# A nanobody against a molybdate transport regulator

The target is a molybdate transport system regulatory protein from Hyphomicrobiales; the sequence here may represent a single domain. The site combines a helical face, bearing both charged and hydrophobic side chains, with neighbouring strands and their connecting loop.

Target sequence: MRALPDRATVRFMPSKLNKAGIRLRVFLDPDFAIGPGKAEILEGIRETGSIAAAGRRMNMSYKRAWLLVDTMNARFQQPLVETSRGGRSQGGARLTETGEQVLAHYRRMEVKAAEAVEEEMREMRALLRDMSEQK

Starting nanobody: QVQLVESGGGLVQAGGSLRLSCTASGRNAGGYPYAWFRQAPGKEREFLATVGPSGAFRYYMDSVKGRFTISRDKGKNTVYLQMDSLKPEDTAVYYCTALSDFSDEWQYWGQGTQVTVSS

Predicted structure:
């Protein structure tokens, strides 16, 4: 049996498939990783222009969101997120070129990993218990 | 993997000031966010303030905002808590801590330094 997994319509993956699939934590250093949380906050900043708003979308406190961004900015040669400050600038945030590159690499890794283990995922799901007995 | 040592505690009269220091050592200690907590006898540890690795982001609980200032020395892996306008209610053991990147928890703790504020 082949061919069915390679049909474009059958393999179309909505944006929410990754929430039920695998989750990657990429250790770039023994004490520093990029995982779903860091990737999600980078996307949220790109979409909302605000660190606080990106954090709220994830149910992350203002404090935690800023610490996360500040940590990422400190760990790369160039910051991933820049904020607009100064006398006449409104507050806001955006991804730098480095931030876009990091996010793009991480998302590409997710796609590649999901494709690579597709069969194992199907087989493991077939072993799951029916949750209709839930209490 | 980060070791933390607090210092600078002591006895001070109400209205006085004290500066606590926390020296961090270990691999990439400069890349961690740090915070100060305190614990009074019979109470749970209370978060006070945090500073990001760059030193640019700082956050304070309302109970200490305006009286306490957290800062860090980028080159020395040292975090400070300047405490002004001290009150007897500030009497506690003060702890320095670092936030673990992948546990999202305050995972590394110093042994604490006692601060006693007399009336």
């Amino acid at each position: 049996m082949r061919a069915l997994p390679d049909r474009a319509t059958v393999r179309f993956m909505p944006s929410k498939l990754n929430k039920a699939g695998i989750r990657l934590r990429v250790f770039l250093d023994p004490d520093f990783a990029i995982g779903p949380g860091k990737a999600e906050i980078l996307e949220g900043i790109r979409e909302t222009g605000s660190i606080a708003a990106a954090g709220r979308r994830m149910n992350m406190s203002y404090k935690r969101a800023w610490l996360l961004v500040d940590t990422m900015n400190a760990r790369f040669q160039q910051p991933l997120v820049e904020t607009s400050r100064g006398g006449r600038s409104q507050g806001g945030a955006r991804l730098t070129e480095t931030g876009e590159q990091v996010l793009a690499h991480y998302r590409r890794m997710e796609v590649k990993a999901a494709e690579a283990v597709e069969e194992e995922m199907r087989e493991m799901r077939a072993l799951l218990r029916d949750m209709s007995e839930q209490k | 993997q980060v070791q933390l040592v607090e210092s600078g505690g002591g006895l001070v009269q109400a209205g006085g000031s004290l500066r606590l220091s926390c020296t961090a050592s270990g691999r990439n200690a400069g890349g961690y966010p740090y915070a100060w907590f305190r614990q009074a006898p019979g109470k749970e540890r209370e978060f006070l303030a945090t500073v990001g690795p760059s030193g640019a982001f700082r956050y304070y609980m309302d109970s200490v905002k305006g009286r306490f200032t957290i800062s860090r020395d980028k080159g020395k892996n040292t975090v400070y808590l300047q405490m002004d306008s001290l009150k007897p209610e500030d009497t506690a053991v003060y702890y320095c801590t670092a936030l673990s990147d992948f546990s999202d928890e305050w995972q590394y703790w110093g042994q604490g330094t006692q601060v006693t504020v007399s009336s």

Every structure and every effect on binding described here is computed, not measured. Each mutant is built on the best design so far, the incumbent, and compared with it.

At the start, the binder's CDR2 lies along the target helix from Y62 to A74, and CDR1 meets the target loop from D29 to D31. CDR3 reaches the target's strand residues F27, F32 and A33, along with K38 and R64.

## CDR3 and CDR2, from strand to helix

D101Y, in CDR3, makes predicted binding much weaker. The binder's aspartate rests against target F32, hydrogen bonds to the backbone of A33 and forms a salt bridge with K38. With tyrosine, the nanobody cannot be placed reliably. Losing the charge while adding a large ring probably suits this spot poorly.

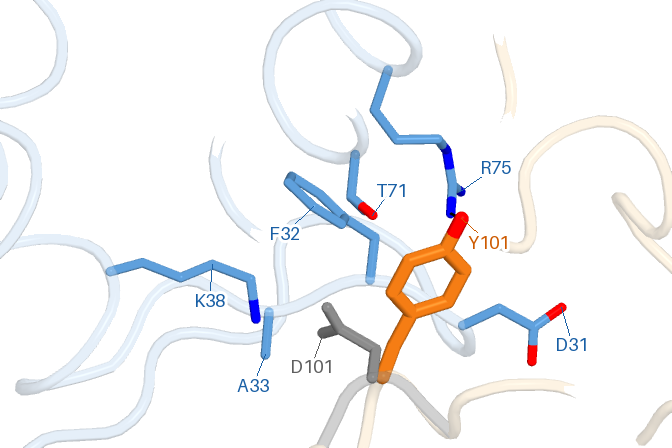
D101Y near target F32, A33 and K38, with the old side chain in gray, the new one in orange and target residues in blue. Each close-up shows one of several predicted models, with close polar atoms joined by dashes; the discussion ignores those that don't recur across predictions.

With G52D+D104S, computed binding goes down. Binder G52 only grazes target L67 and D70, and its replacement finds no lasting partner. Binder S104 gives up the aspartate's salt bridge to target R64 and, in a different pose, hydrogen bonds to R25, touches A33 and engages K38 through its backbone. Either the lost bridge or an acid near target D70 could be responsible.

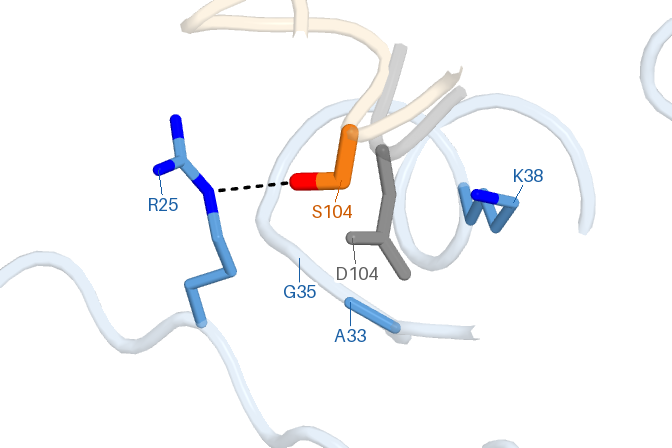
D104S with target R25, A33 and K38, the old binder superimposed on the new pose.

F57Y, in CDR2, is predicted to be strongly deleterious. The binder's phenylalanine nestles among target Y62, K63, W66 and L67, whereas the tyrosine mutant has no dependable docking position. Only a hydroxyl is added, which suggests that this largely nonpolar patch has no room or partner for it.

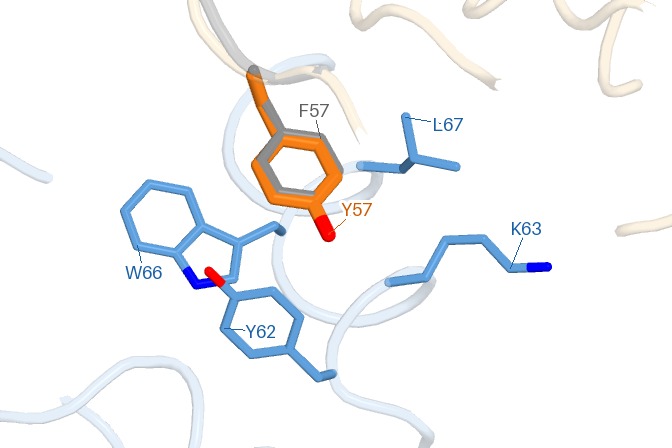
F57Y superimposed on the earlier pose, beside target Y62, K63, W66 and L67.

For D104L+W106L, the modelled interaction gets much weaker. In the incumbent, binder D104 pairs with target R64, and binder W106 brushes target L67. The mutant yields no trustworthy complex. Leucine cannot form the salt bridge, a plausible cost, but the loss of the tryptophan may matter too.

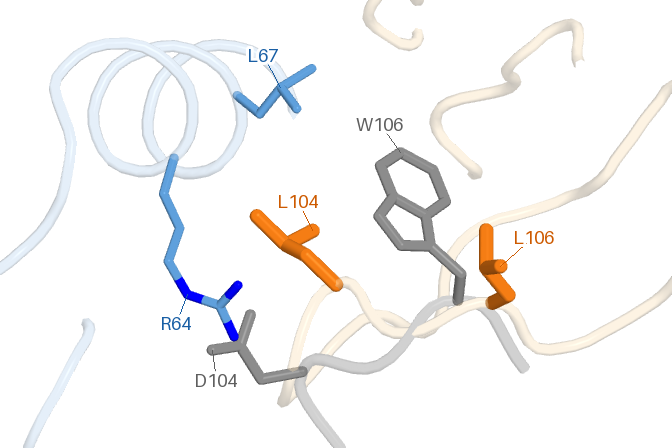
D104L+W106L beside target R64 and L67.

The G52Q mutant is predicted to bind far more weakly. The binder's glycine lies just within reach of target L67 and D70; with glutamine, the placement becomes uncertain. Together with the earlier aspartate, this suggests that position 52 has little space for a side chain, or that CDR2 needs glycine's backbone freedom.

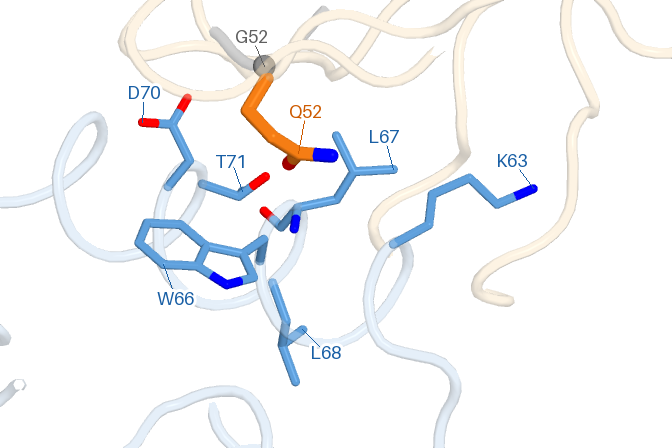
G52Q overlaid on the earlier pose, with target W66, L67, D70 and T71.

## Along the helical face

G31R, in CDR1, is predicted to be deleterious. The binder's glycine makes only glancing contact with target T71 and R75. Arginine lies against R75, bringing like charges together. That repulsion likely outweighs both the added packing and a new hydrogen bond from the backbone of binder F102 to target R25.

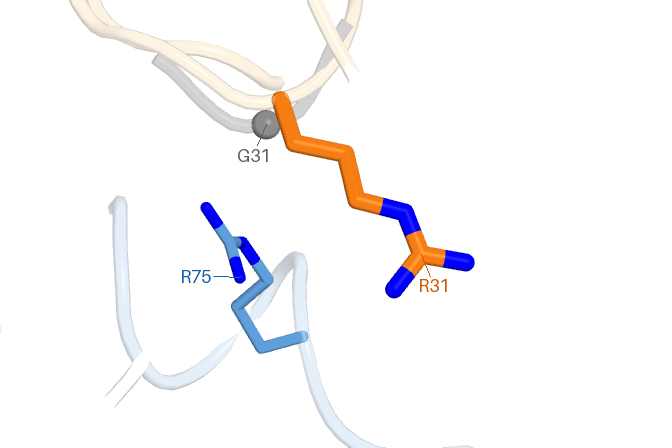
G31R next to target R75.

With Y59G, computed binding goes down sharply. The binder's tyrosine leans on target Y62 and K63, and without it no convincing arrangement emerges. An aromatic ring can cover both another ring and the hydrocarbon stem of a lysine. Glycine offers no such surface and may also loosen the binder's backbone.

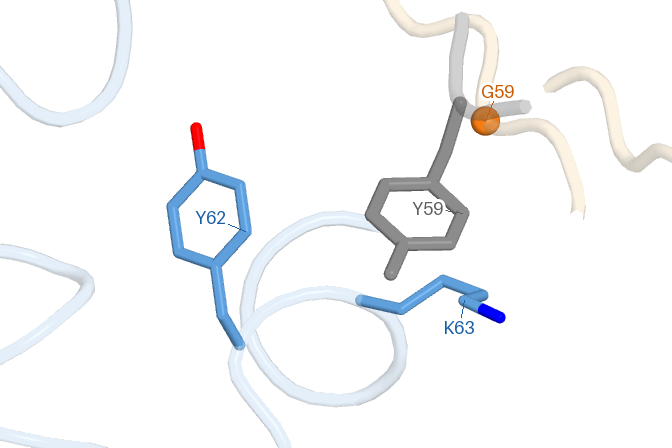
Y59G beside target Y62 and K63.

F57V+D101F gives weaker predicted binding. Binder V57 touches target W66 and D70, letting go of Y62, K63 and L67. Binder F101 leaves the aspartate's partners for target R64, L67, L68 and T71. Meanwhile binder F47 and T50 lose target K63, and binder Y59 loses target Y62. The new packing apparently fails to repay these losses, though neither change can be blamed alone.

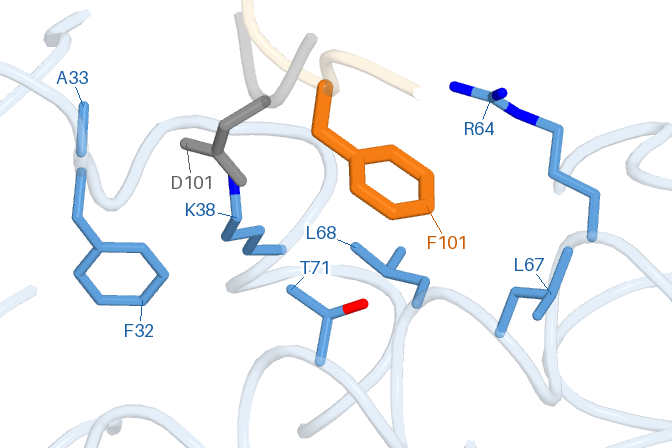
D101F among target F32, A33, K38, R64, L67, L68 and T71.

## The strands and their acidic loop

D101G+Q107A is predicted to be beneficial. The pose shifts, and the backbone of binder G101 hydrogen bonds to the backbones of target D31 and A33, as well as to K38. Binder Y32 and S100 gain contacts with target D31, and binder F102 with target R25. In exchange, binder N28 loses its hydrogen bond to target D31, and binder D104 its salt bridge to target R64.

Glycine may let CDR3 approach the strand in a way that aromatic residues cannot. Position 107 has no persistent target contact before or after, but its contribution is not tested separately. This mutant replaces the starting design as the incumbent, and both changes carry forward.

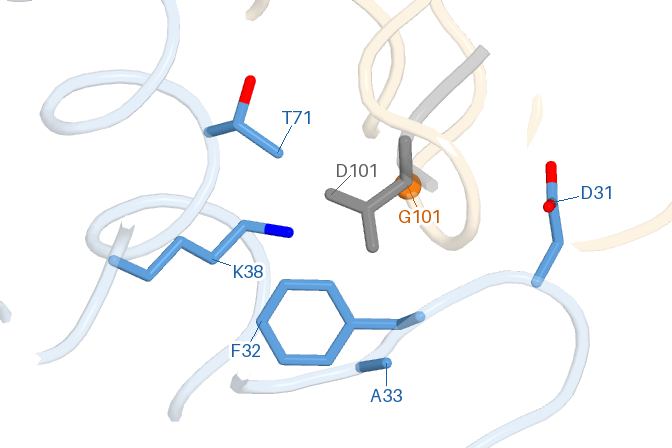
D101G with target D31, F32, A33 and K38.

N28E makes the modelled interaction much weaker. The binder's asparagine hydrogen bonds to target D29, while the glutamate mutant has no well-defined position on the target. A likely reason is that a neutral amide becomes a longer, negative side chain beside a loop that is already acidic.

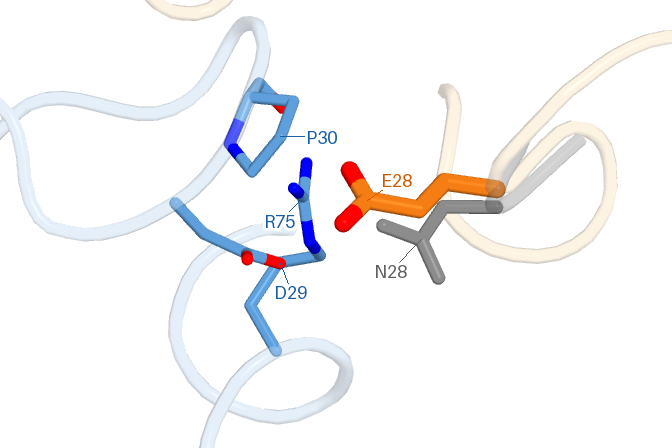
N28E superimposed on the earlier pose, near target D29, P30 and R75.

The F102V mutant is predicted to bind more tightly. The binder's phenylalanine lies against target R25, F27 and D31; valine sits against F27, D31 and F32 and retains the backbone hydrogen bond to R25. Target D31 also changes partners, gaining a salt bridge with binder R27 and a hydrogen bond with N28, while losing Y32 packing and hydrogen bonds with S100, G101 and residue 102. The compact side chain seems to fit the strands better. F102V joins the incumbent.

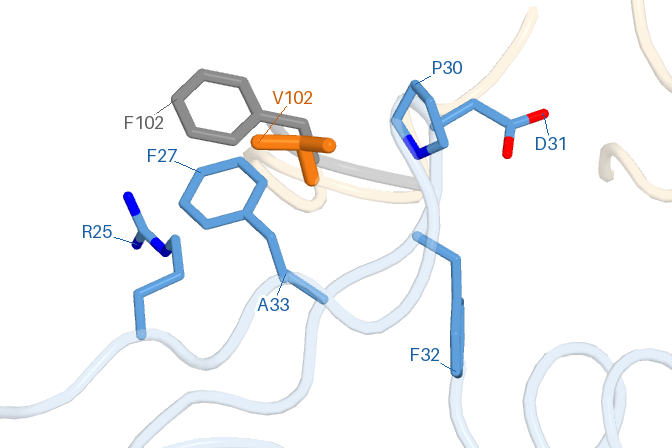
F102V against target R25, F27, D31 and F32.

With V102Y, predicted binding is much weaker. Tyrosine keeps the backbone bond to target R25 and the contact with F27, but no longer covers D31 or F32. Binder N28 also loses its bond to target D31. As with phenylalanine, a rigid ring appears to fit less well than valine.

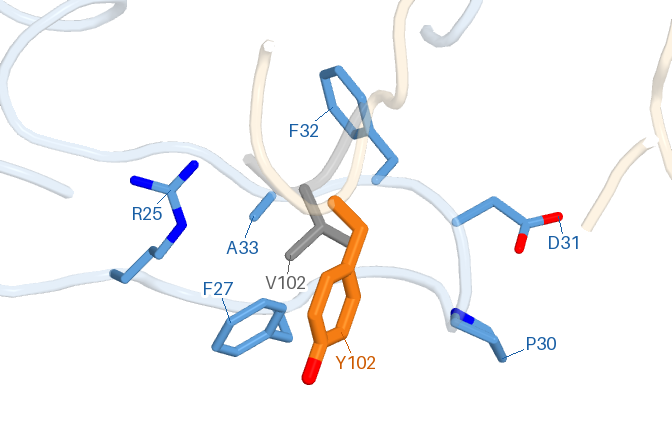
V102Y against target R25, F27, D31 and F32.

## Across the site, from helix to loop

L99M, in CDR3, makes computed binding go up. Leucine and methionine both only skim target R64, L67 and L68, so the local contacts do not explain the gain. Elsewhere, binder Y32 gains packing against target D31, and binder S54 a backbone hydrogen bond to target D70, so the effect may be indirect. The incumbent now includes L99M.

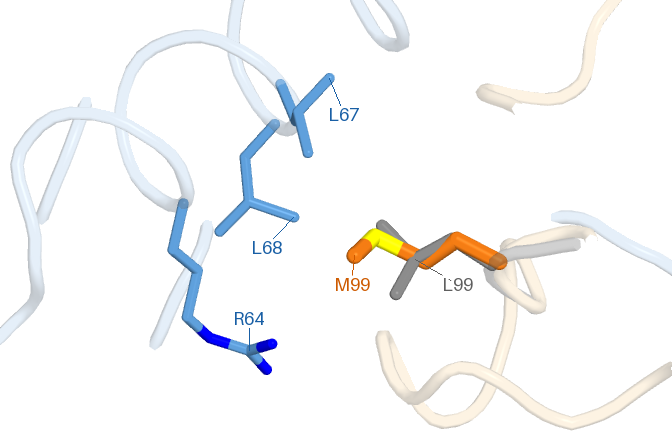
L99M near target R64, L67 and L68.

V102M is predicted to be roughly neutral. Methionine stays against target F27 and D31 but loses F32, while the backbones of binder residues 101 and 102 gain hydrogen bonds to D31. These exchanges may cancel, suggesting that a flexible nonpolar chain can stand in for a compact one. The incumbent keeps valine.

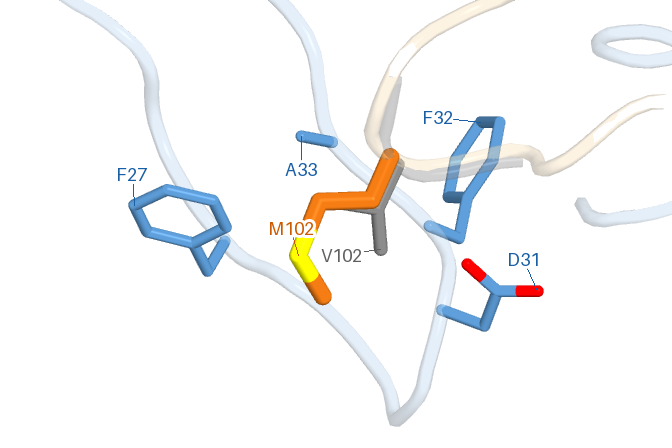
V102M with target F27, D31 and F32, the old binder overlaid on the new pose.

R27D+D104R is predicted to be highly deleterious. In the incumbent, binder R27 forms a salt bridge with target D29 and rests on P30. Binder D104 now pairs with target K38, touches L68 and bonds through its backbone to R64. The mutant cannot be docked with confidence. Each reversal would turn attraction into repulsion, though their separate costs are unknown.

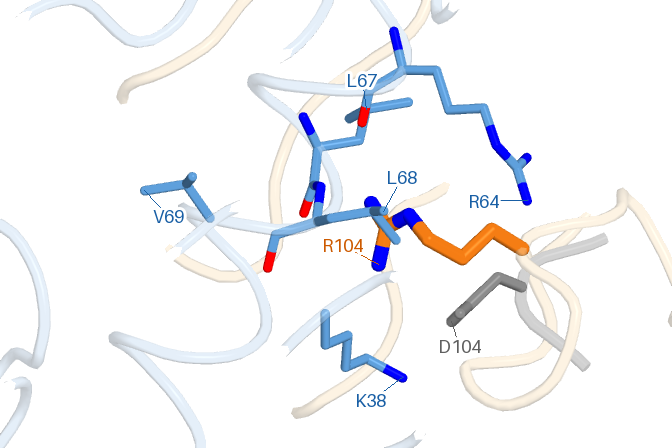
D104R superimposed on the earlier pose, near target K38, R64 and L68.

## The whole interface

The best design overall is D101G+Q107A+F102V+L99M, and its predicted binding is much stronger than that of the starting nanobody. Its interface is modelled with confidence, and includes a salt bridge from binder E105 to target R64 and packing of binder W106 against target L67.

Final sequence: QVQLVESGGGLVQAGGSLRLSCTASGRNAGGYPYAWFRQAPGKEREFLATVGPSGAFRYYMDSVKGRFTISRDKGKNTVYLQMDSLKPEDTAVYYCTAMSGVSDEWAYWGQGTQVTVSS

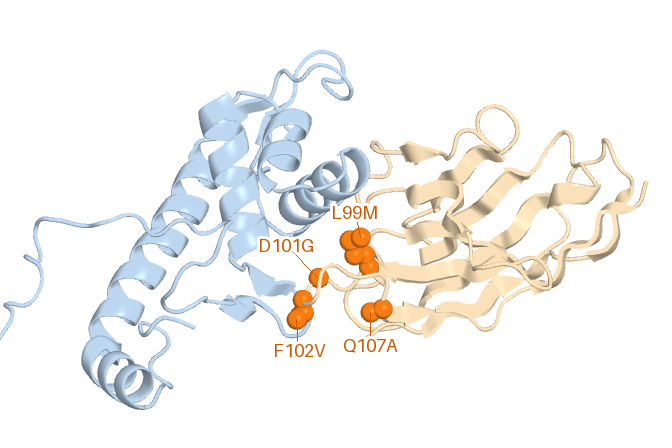
The final complex, with the target in pale blue, the binder in pale orange and side chains that differ from the start as orange spheres.

On the target's helix, the predictions favor aromatic packing by binder F57 and Y59, supported by F47, T50 and P53, with S54 hydrogen bonding to target D70. They favor keeping glycine at binder position 52, and disfavor a ring hydroxyl at 57 or arginine at 31, next to target R75.

At the strands, they favor backbone hydrogen bonding by glycine at binder position 101, tested only alongside A107, and a nonpolar, non-aromatic residue such as valine or methionine at 102. Aromatic rings fare worse at both positions. Methionine is preferred to leucine at 99, for reasons that remain unclear.

Around these patches, the predictions favor complementary chemistry: positive R27 and neutral, polar N28 on the binder facing the target's acidic loop, and acidic D104 and E105 facing target K38 and R64. The case for R27 and D104 rests on paired changes, and that for E105 on its modelled contact alone. The pattern to avoid is a binder charge placed beside a target charge of the same sign.